Side-chain replacements in a nanobody against a DUF413 protein

The surface covered by the binder lay where a glycine-containing loop runs into a helix, with another helix close by. It belonged to a DUF413 domain-containing protein from Alteromonadales, and the sequence used may represent just one domain. All structures and binding outcomes described here came from computation, and none was measured.

Target sequence: MPLVHGFIFENKFYDDTHFPHGFGKTGDFTIAEAEILTDIGRRLHMLEQEVCTPTNEVEKQFSQMCKEQSEGQTRIELLWQKYRRLTVYKPFHNLNGGRAA

Starting nanobody (VHH) sequence: QVQLQESGGGLVQAGGSLRLSCAASGRSIDDFEVAWFRQTPGKEREFVAAIEVRTGRTLYADSVKGRLTISRGNAKNTVSLQMNVLKPDDTAVYYCAAILDTDDYYREYWGQGTQVTVSS

In silico complex, binder last:
């Protein structure tokens, strides 16, 4: 299986609840960040949920970060934490400066 | 440090065209993504378009796809937004932003904005 940024490629990742027009069209993510999330976000989610086993040191480090709830140290780890912060904080509202209620 | 200045805004009739420019100084923007946003009073800032300067990859909001084109500008260290078939709903202050996102750090720079007004 080819690796994308050190992670196994799964299916494309989408979040129609928080980003119904895609990750790149809200201004929260660069083109590169949106592409990374789309390509590996499924794998990142699976690793966070512990429904798969890390296969290399990059994945093991990511999984350890999730387990310990520690601050991310890599670009990918920081990107995932940014995504989780944006989706956990305001799950049902416009993320580009909208307020809950 | 990067400083951005937008230009090319103004008053135009519906159906007309404008070309906005985002000029950067302080350093080359080749490693940056440059994006355009727009804002009307009382509303949230809306993403319009983005370009990875080095690669030329682009992304457009669905509301502007086919009418607006983002590209490297003719002048050095510039990015342009060609705006065609303008509608009154395109009236807004347009901002450019330059984003440097590397493995080691993240930096965001914003311009002051340029007014675009589309009369019916």

Residues are numbered sequentially along each chain, without an antibody numbering scheme. In the starting model, the binder's F37, F47 and L59 covered the target's loop from G24 to G27, while its E33, A50, E52, L59 and I99 gathered around the target's T30 and I31. The binder's R57, D62 and D101 formed salt bridges with the target's E35, K25 and R75, respectively. Each mutant was made from the best design so far, called the incumbent, and compared with it. Replacements always refer to the binder.

The first mutant carried E33D in CDR1. The binder's E33 had rested against the target's T30 and I31 and hydrogen-bonded to the I31 backbone. The replacement was predicted to be severely damaging, and the model could no longer place the binder with confidence. Aspartate keeps the charge but is one methylene shorter, which may have put the hydrogen bond out of easy reach in this design.

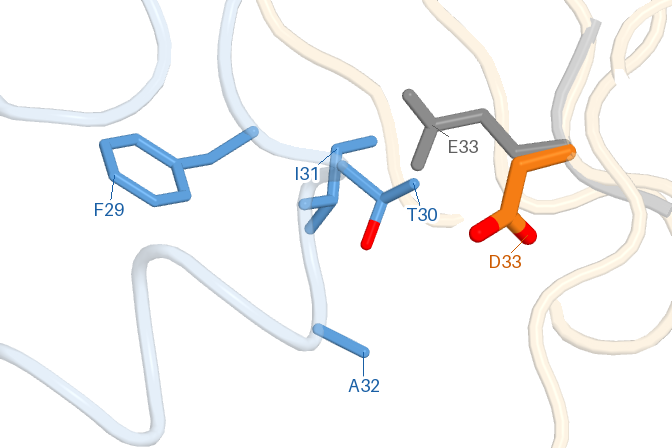
E33D is overlaid on the earlier pose near target T30 and I31, with the old side chain gray, the new one orange and target residues blue. Throughout, dashed lines are the polar contacts of just the one model drawn; the text follows the consensus of the predictions, so the two can differ.

Next came E108T in CDR3, where the glutamate had made no consistent contact with the target. This mutant outperformed the starting design in silico and became the incumbent. T108 had no consistent contact either, but the binder's Y106 now lay against the target's E33 and hydrogen-bonded to it, while the binder's E52 lost touch with target I31. The benefit was probably indirect, perhaps because a smaller, neutral residue let CDR3 settle differently.

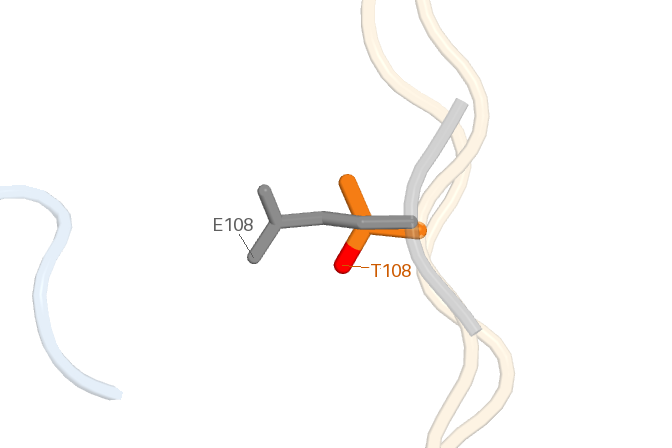
E108T is shown with no target residue close enough to be drawn.

E33I was then combined with L59V in CDR2. The glutamate had held the target's T30 and I31, and the leucine had spanned its G24, K25 and I31. Predicted binding was much weaker, with no reliable docking arrangement. An isoleucine side chain cannot hydrogen-bond, and valine has less reach than leucine, so either could have been responsible.

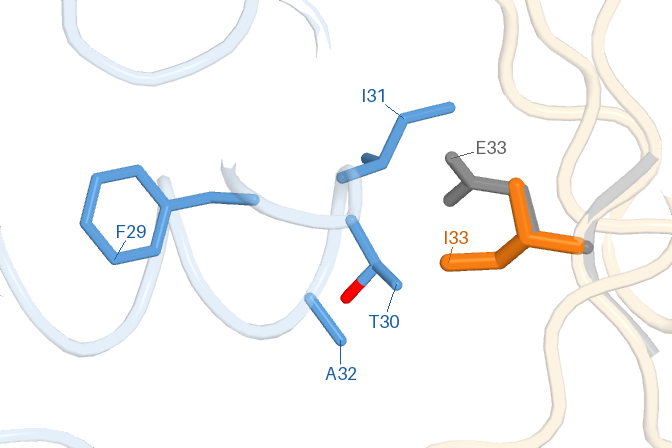
E33I is overlaid on the earlier pose beside target F29, T30, I31 and A32.

Another mutant paired I51W with R57Y, both in CDR2. I51 had only grazed the target's I31, whereas R57 had formed the salt bridge with target E35. The pair ranked far lower, and the binder's position became uncertain. Loss of the positive charge was one plausible cause, and the bulk of tryptophan another.

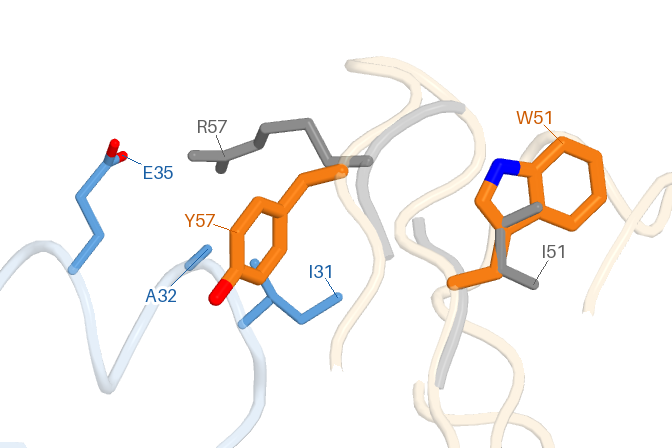
R57Y and I51W are overlaid on the earlier pose near target I31, A32 and E35.

T58M in CDR2 was tested with D101H in CDR3. T58 had brushed the target's I31, while D101 had paired with the target's R75 and lain against its similarly charged E33. The combination was predicted to be very harmful, and no dependable complex emerged. Histidine would ease the repulsion but give up the salt bridge, possibly a poor exchange, although the methionine's share could not be separated.

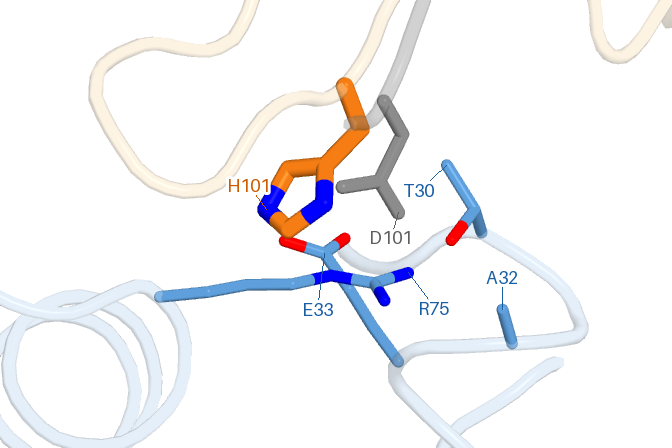
D101H is overlaid on the earlier pose among target T30, A32, E33 and R75.

R57Y was then made alone, replacing the arginine that paired with the target's E35. It underperformed badly in silico and yielded no trustworthy pose. This replacement was therefore enough to upset the model without I51W, probably because a neutral tyrosine cannot offer the glutamate an opposite charge.

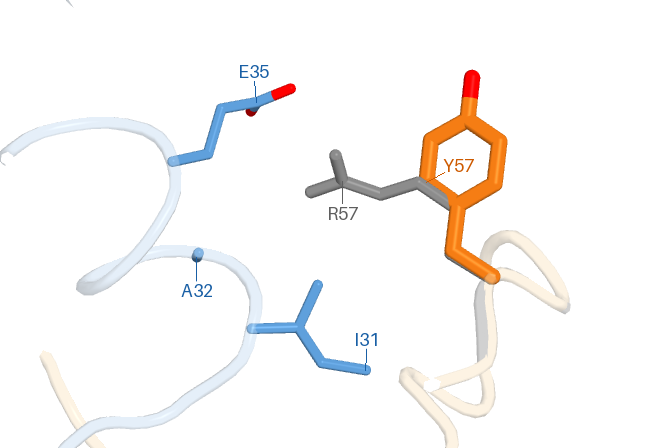
R57Y is overlaid on the earlier pose beside target I31, A32 and E35.

The next mutant joined D30S to E33D in CDR1. D30 had lacked any regular target contact, and the binder's E33 still touched the target's T30 and bonded to the I31 backbone. The pair was predicted to be advantageous and was carried forward with E108T. S30 made no regular contact, while D33 kept T30 and the backbone hydrogen bond but no longer leaned on I31. The pose shifted, bringing the binder's F37 against target K25 and T26 and its I99 against target G27. The binder's F47 left G27, and its D62 lost bonds to target H21 and K25.

The shorter acid may have suited this new seating. Because E33D alone had fared poorly in the starting design, its effect seemed to depend on context, but the contributions of S30 and T108 could not be told apart.

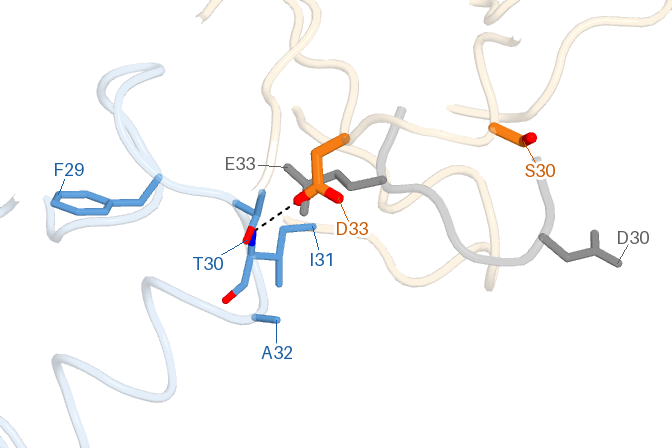
E33D and D30S are shown with target F29, T30, I31 and A32.

In the new incumbent, the binder's T108 hydrogen-bonded to the backbone of the target's G27, and the following mutant changed it by T108R. This ranked far lower and left the complex poorly defined. A long, charged arginine probably could not reproduce a bond made by a short hydroxyl-bearing side chain close to the loop.

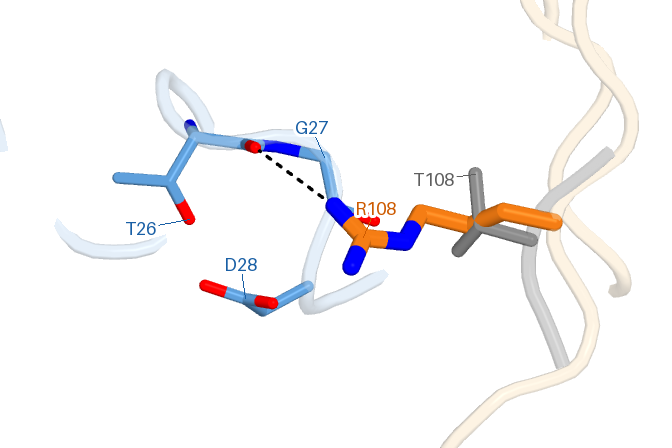
T108R is shown beside target T26, G27 and D28.

L100G and T108I were introduced together in CDR3. L100 had lightly touched the target's T30 and E33, and T108 had supplied the bond to G27. Predicted binding was far weaker, and the model settled on no convincing pose. Isoleucine branches like threonine but lacks its hydroxyl, while glycine may have made CDR3 too flexible.

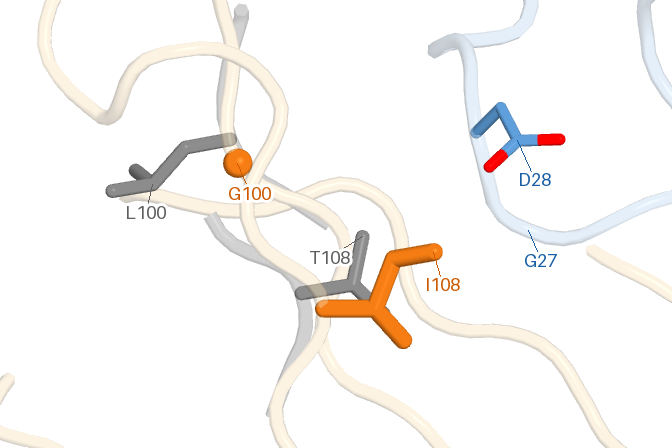
T108I and L100G are overlaid on the earlier pose near target G27 and D28.

Y106F was paired with T108Y. The binder's Y106 now hydrogen-bonded to the target's D28 and lay against D28 and K82, while T108 held the G27 backbone. The mutant was predicted to be highly damaging, with no secure placement on the target. One hydroxyl had been removed and the other moved to the end of a large ring, so both hydrogen bonds may have been forfeited.

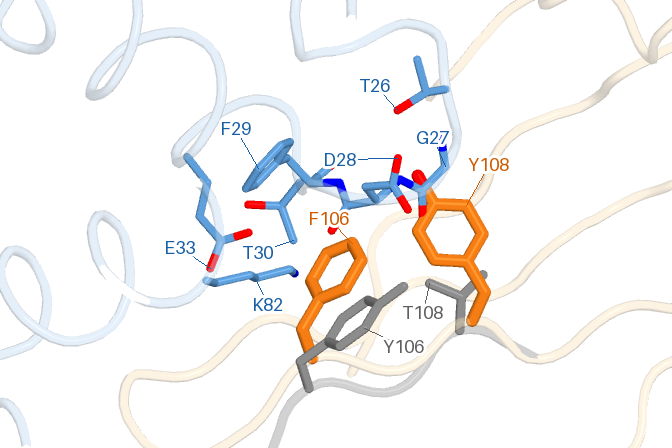
Y106F and T108Y are overlaid on the earlier pose near target G27, D28 and K82.

R57M replaced an arginine that by now touched the target's I31 as well as pairing with its E35. The mutant fell far below the incumbent in silico and could not be docked reliably. Methionine is long and flexible but uncharged. Together with R57Y, this suggested that hydrophobic contact could not substitute for the salt bridge.

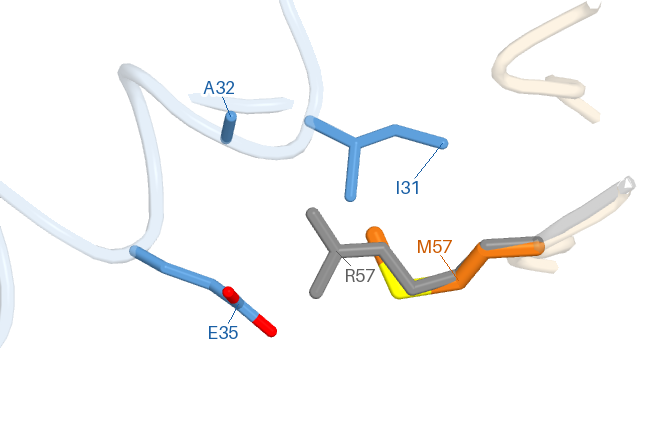
R57M is overlaid on the earlier pose beside target I31, A32 and E35.

L100Y and Y105T followed in CDR3. L100 had only skimmed the target's T30 and E33, and Y105 had made no lasting contact. The pair was predicted to be helpful, and this mutant became the incumbent. Y100 touched the same residues just as lightly, and T105 had no lasting contact either. Elsewhere, the binder's D101 gained a hydrogen bond to target T30, and its Y106 let go of target D28. A subtle reshaping of CDR3 may have been responsible, but neither replacement could be credited individually.

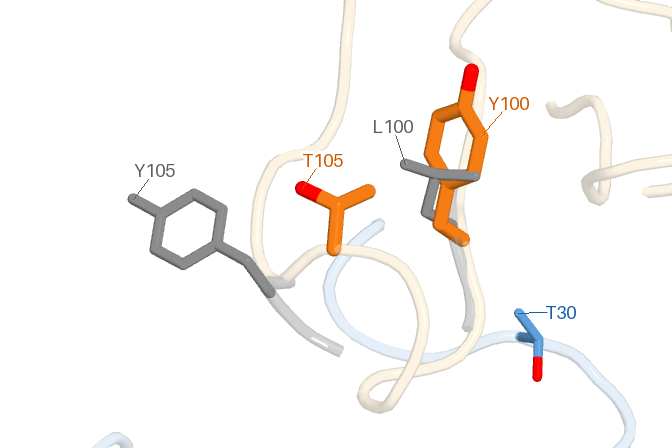
L100Y and Y105T are shown with target T30.

D33E was then combined with I51G. D33 had touched the target's T30 and bonded to the I31 backbone, and I51 had made only marginal contact with I31. The mutant ranked much lower. It still docked, in a shifted pose where the binder's E33 kept those contacts and leaned on I31 again, and G51 remained marginal. The binder's E52 regained target I31, and its D62 regained target K25. However, its I99 lost target G27 and F29, and its T102 lost a backbone hydrogen bond to target E33. The recovered contacts apparently did not compensate for the loosened CDR3, though either replacement could have caused the shift.

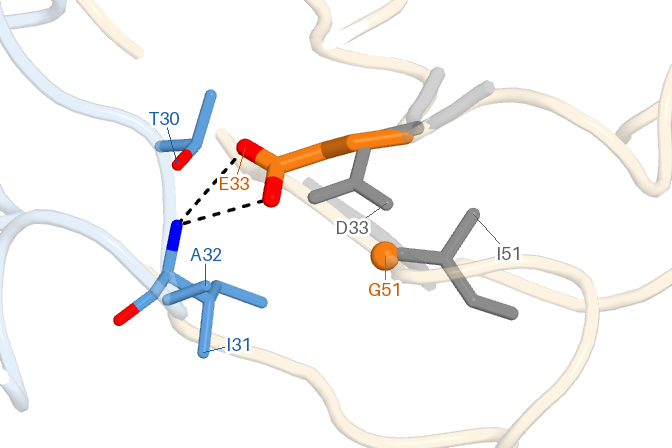
D33E and I51G are shown near target T30, I31 and A32, with the old binder overlaid on the new pose.

D33M was tested with Y106R. D33 had supplied the bond to the target's I31 backbone, while Y106 now just brushed the target's L78, K82 and R85. Predicted binding was much weaker, and no credible pose remained. Methionine is a poor hydrogen-bond partner, and arginine would bring positive charge toward an already basic patch.

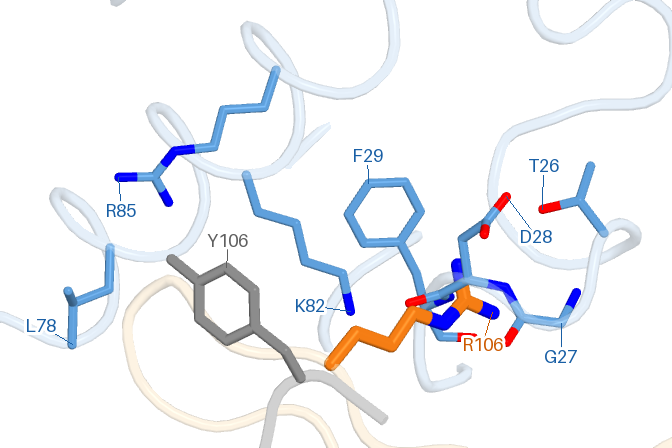
Y106R is overlaid on the earlier pose near target D28, L78, K82 and R85.

D33N and Y106F altered the same sites, one bonded to the target's I31 and the other at the edge of its L78 and K82. The pair was predicted to be very harmful, leaving the binding geometry unresolved. Both replacements nearly preserve shape, so the aspartate's charge or the tyrosine's hydroxyl may have mattered.

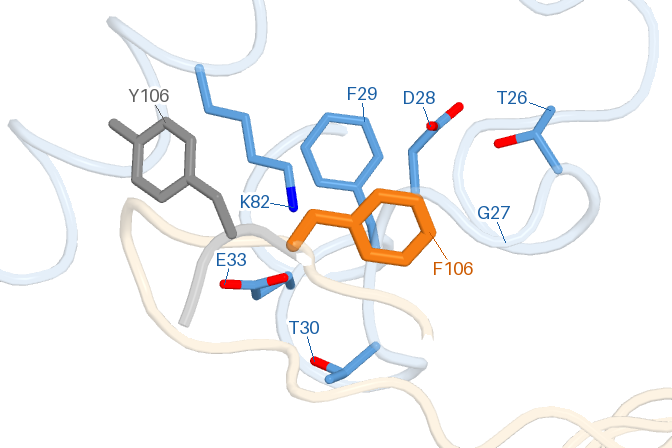
Y106F is overlaid on the earlier pose near target D28, E33 and K82.

Y106F was also combined with D33E, again changing the light contact with the target's K82 region and the bond to its I31. This mutant underperformed greatly in silico and lacked a dependable pose. The charge at binder position 33 was retained, which pointed to the longer side chain, the missing hydroxyl or both.

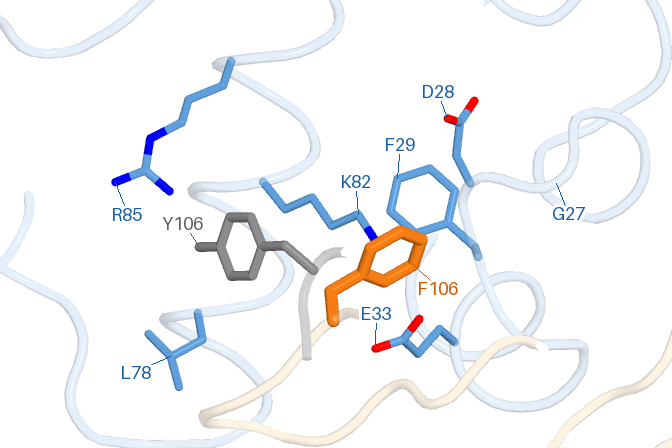
Y106F is overlaid on the earlier pose near target D28, L78, K82 and R85.

A50P changed a small CDR2 residue that sat against the target's I31. It was predicted to be severely damaging, and the model could not seat the binder reliably. Proline lacks a backbone amide hydrogen and restricts the chain, so it may have distorted the strand supporting this contact.

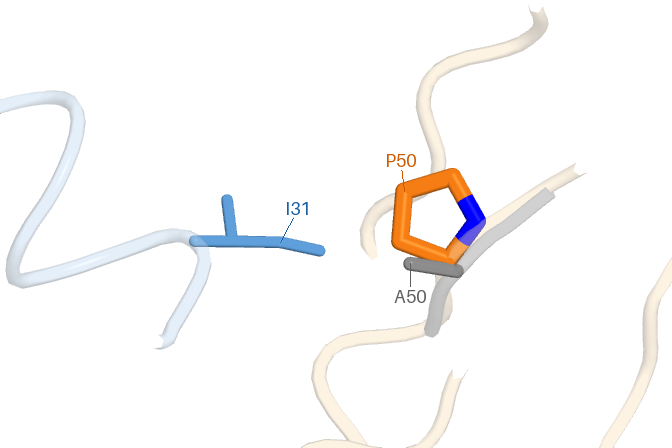
A50P is overlaid on the earlier pose beside target I31.

D33N was paired with Y106T, replacing the aspartate bonded to the target's I31 and the tyrosine bordering its L78, K82 and R85. The mutant ranked far lower, with no well-defined complex. Loss of the charge or of the aromatic ring could have been responsible. Y106 was never replaced alone, and its slight contacts did not establish a need for it.

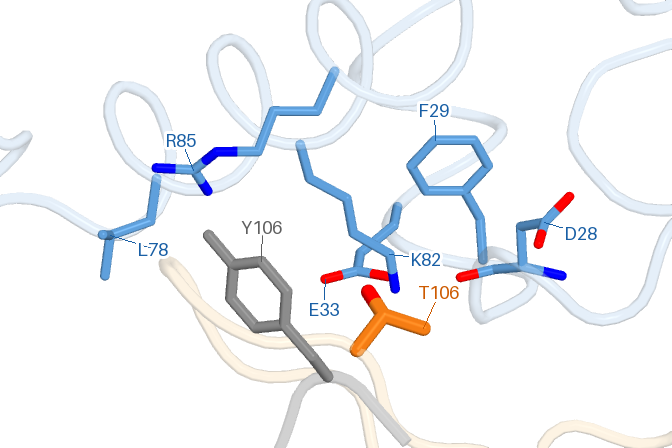
Y106T is overlaid on the earlier pose near target D28, L78, K82 and R85.

The best design overall carried D30S, E33D, L100Y, Y105T and E108T. Its predicted binding was far stronger than that of the starting nanobody, and its interface was modelled with confidence.

Final sequence: QVQLQESGGGLVQAGGSLRLSCAASGRSISDFDVAWFRQTPGKEREFVAAIEVRTGRTLYADSVKGRLTISRGNAKNTVSLQMNVLKPDDTAVYYCAAIYDTDDTYRTYWGQGTQVTVSS

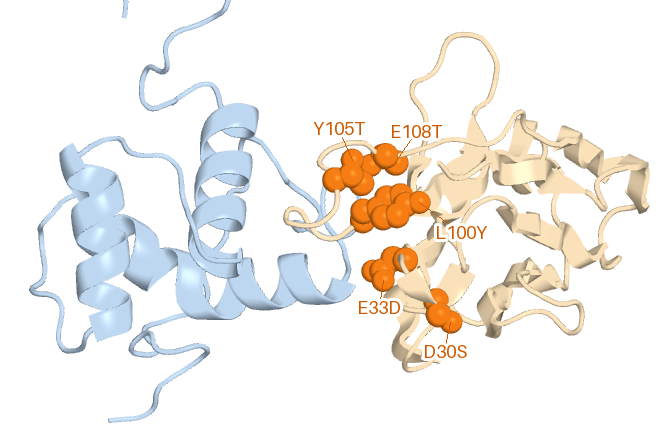
The whole final complex is shown with the target pale blue, the binder pale orange and the side chains that differ from the start as orange spheres.

The predictions favored a binder that surrounded the target's I31 with A50, L59 and the long side chain of R57, and covered the target's G24 to T30 with hydrophobic F37, F47, L59 and I99. Polar contacts completed this surface. The binder's D33 bonded to the target's I31 backbone, its T108 to the G27 backbone, and the backbone of its Y60 to K25. Its R57 paired with target E35, its D101 engaged target R75 and T30, and its T102 bonded to target E33 while resting against L78 and K82.

On the binder, the clearest predicted preferences were for a positive side chain at 57, alanine over proline at 50, and a small hydroxyl-bearing residue at 108. Position 33 favored an acid, with aspartate succeeding only alongside S30 and T108. Keeping I51, L59, D101 and Y106 was supported only by mutants with paired replacements. The predictions argued against neutralizing the salt bridges or putting bulky residues at 108, while the gains came with replacements at the rim of the interface that preserved the contacts around the target's T30 and I31.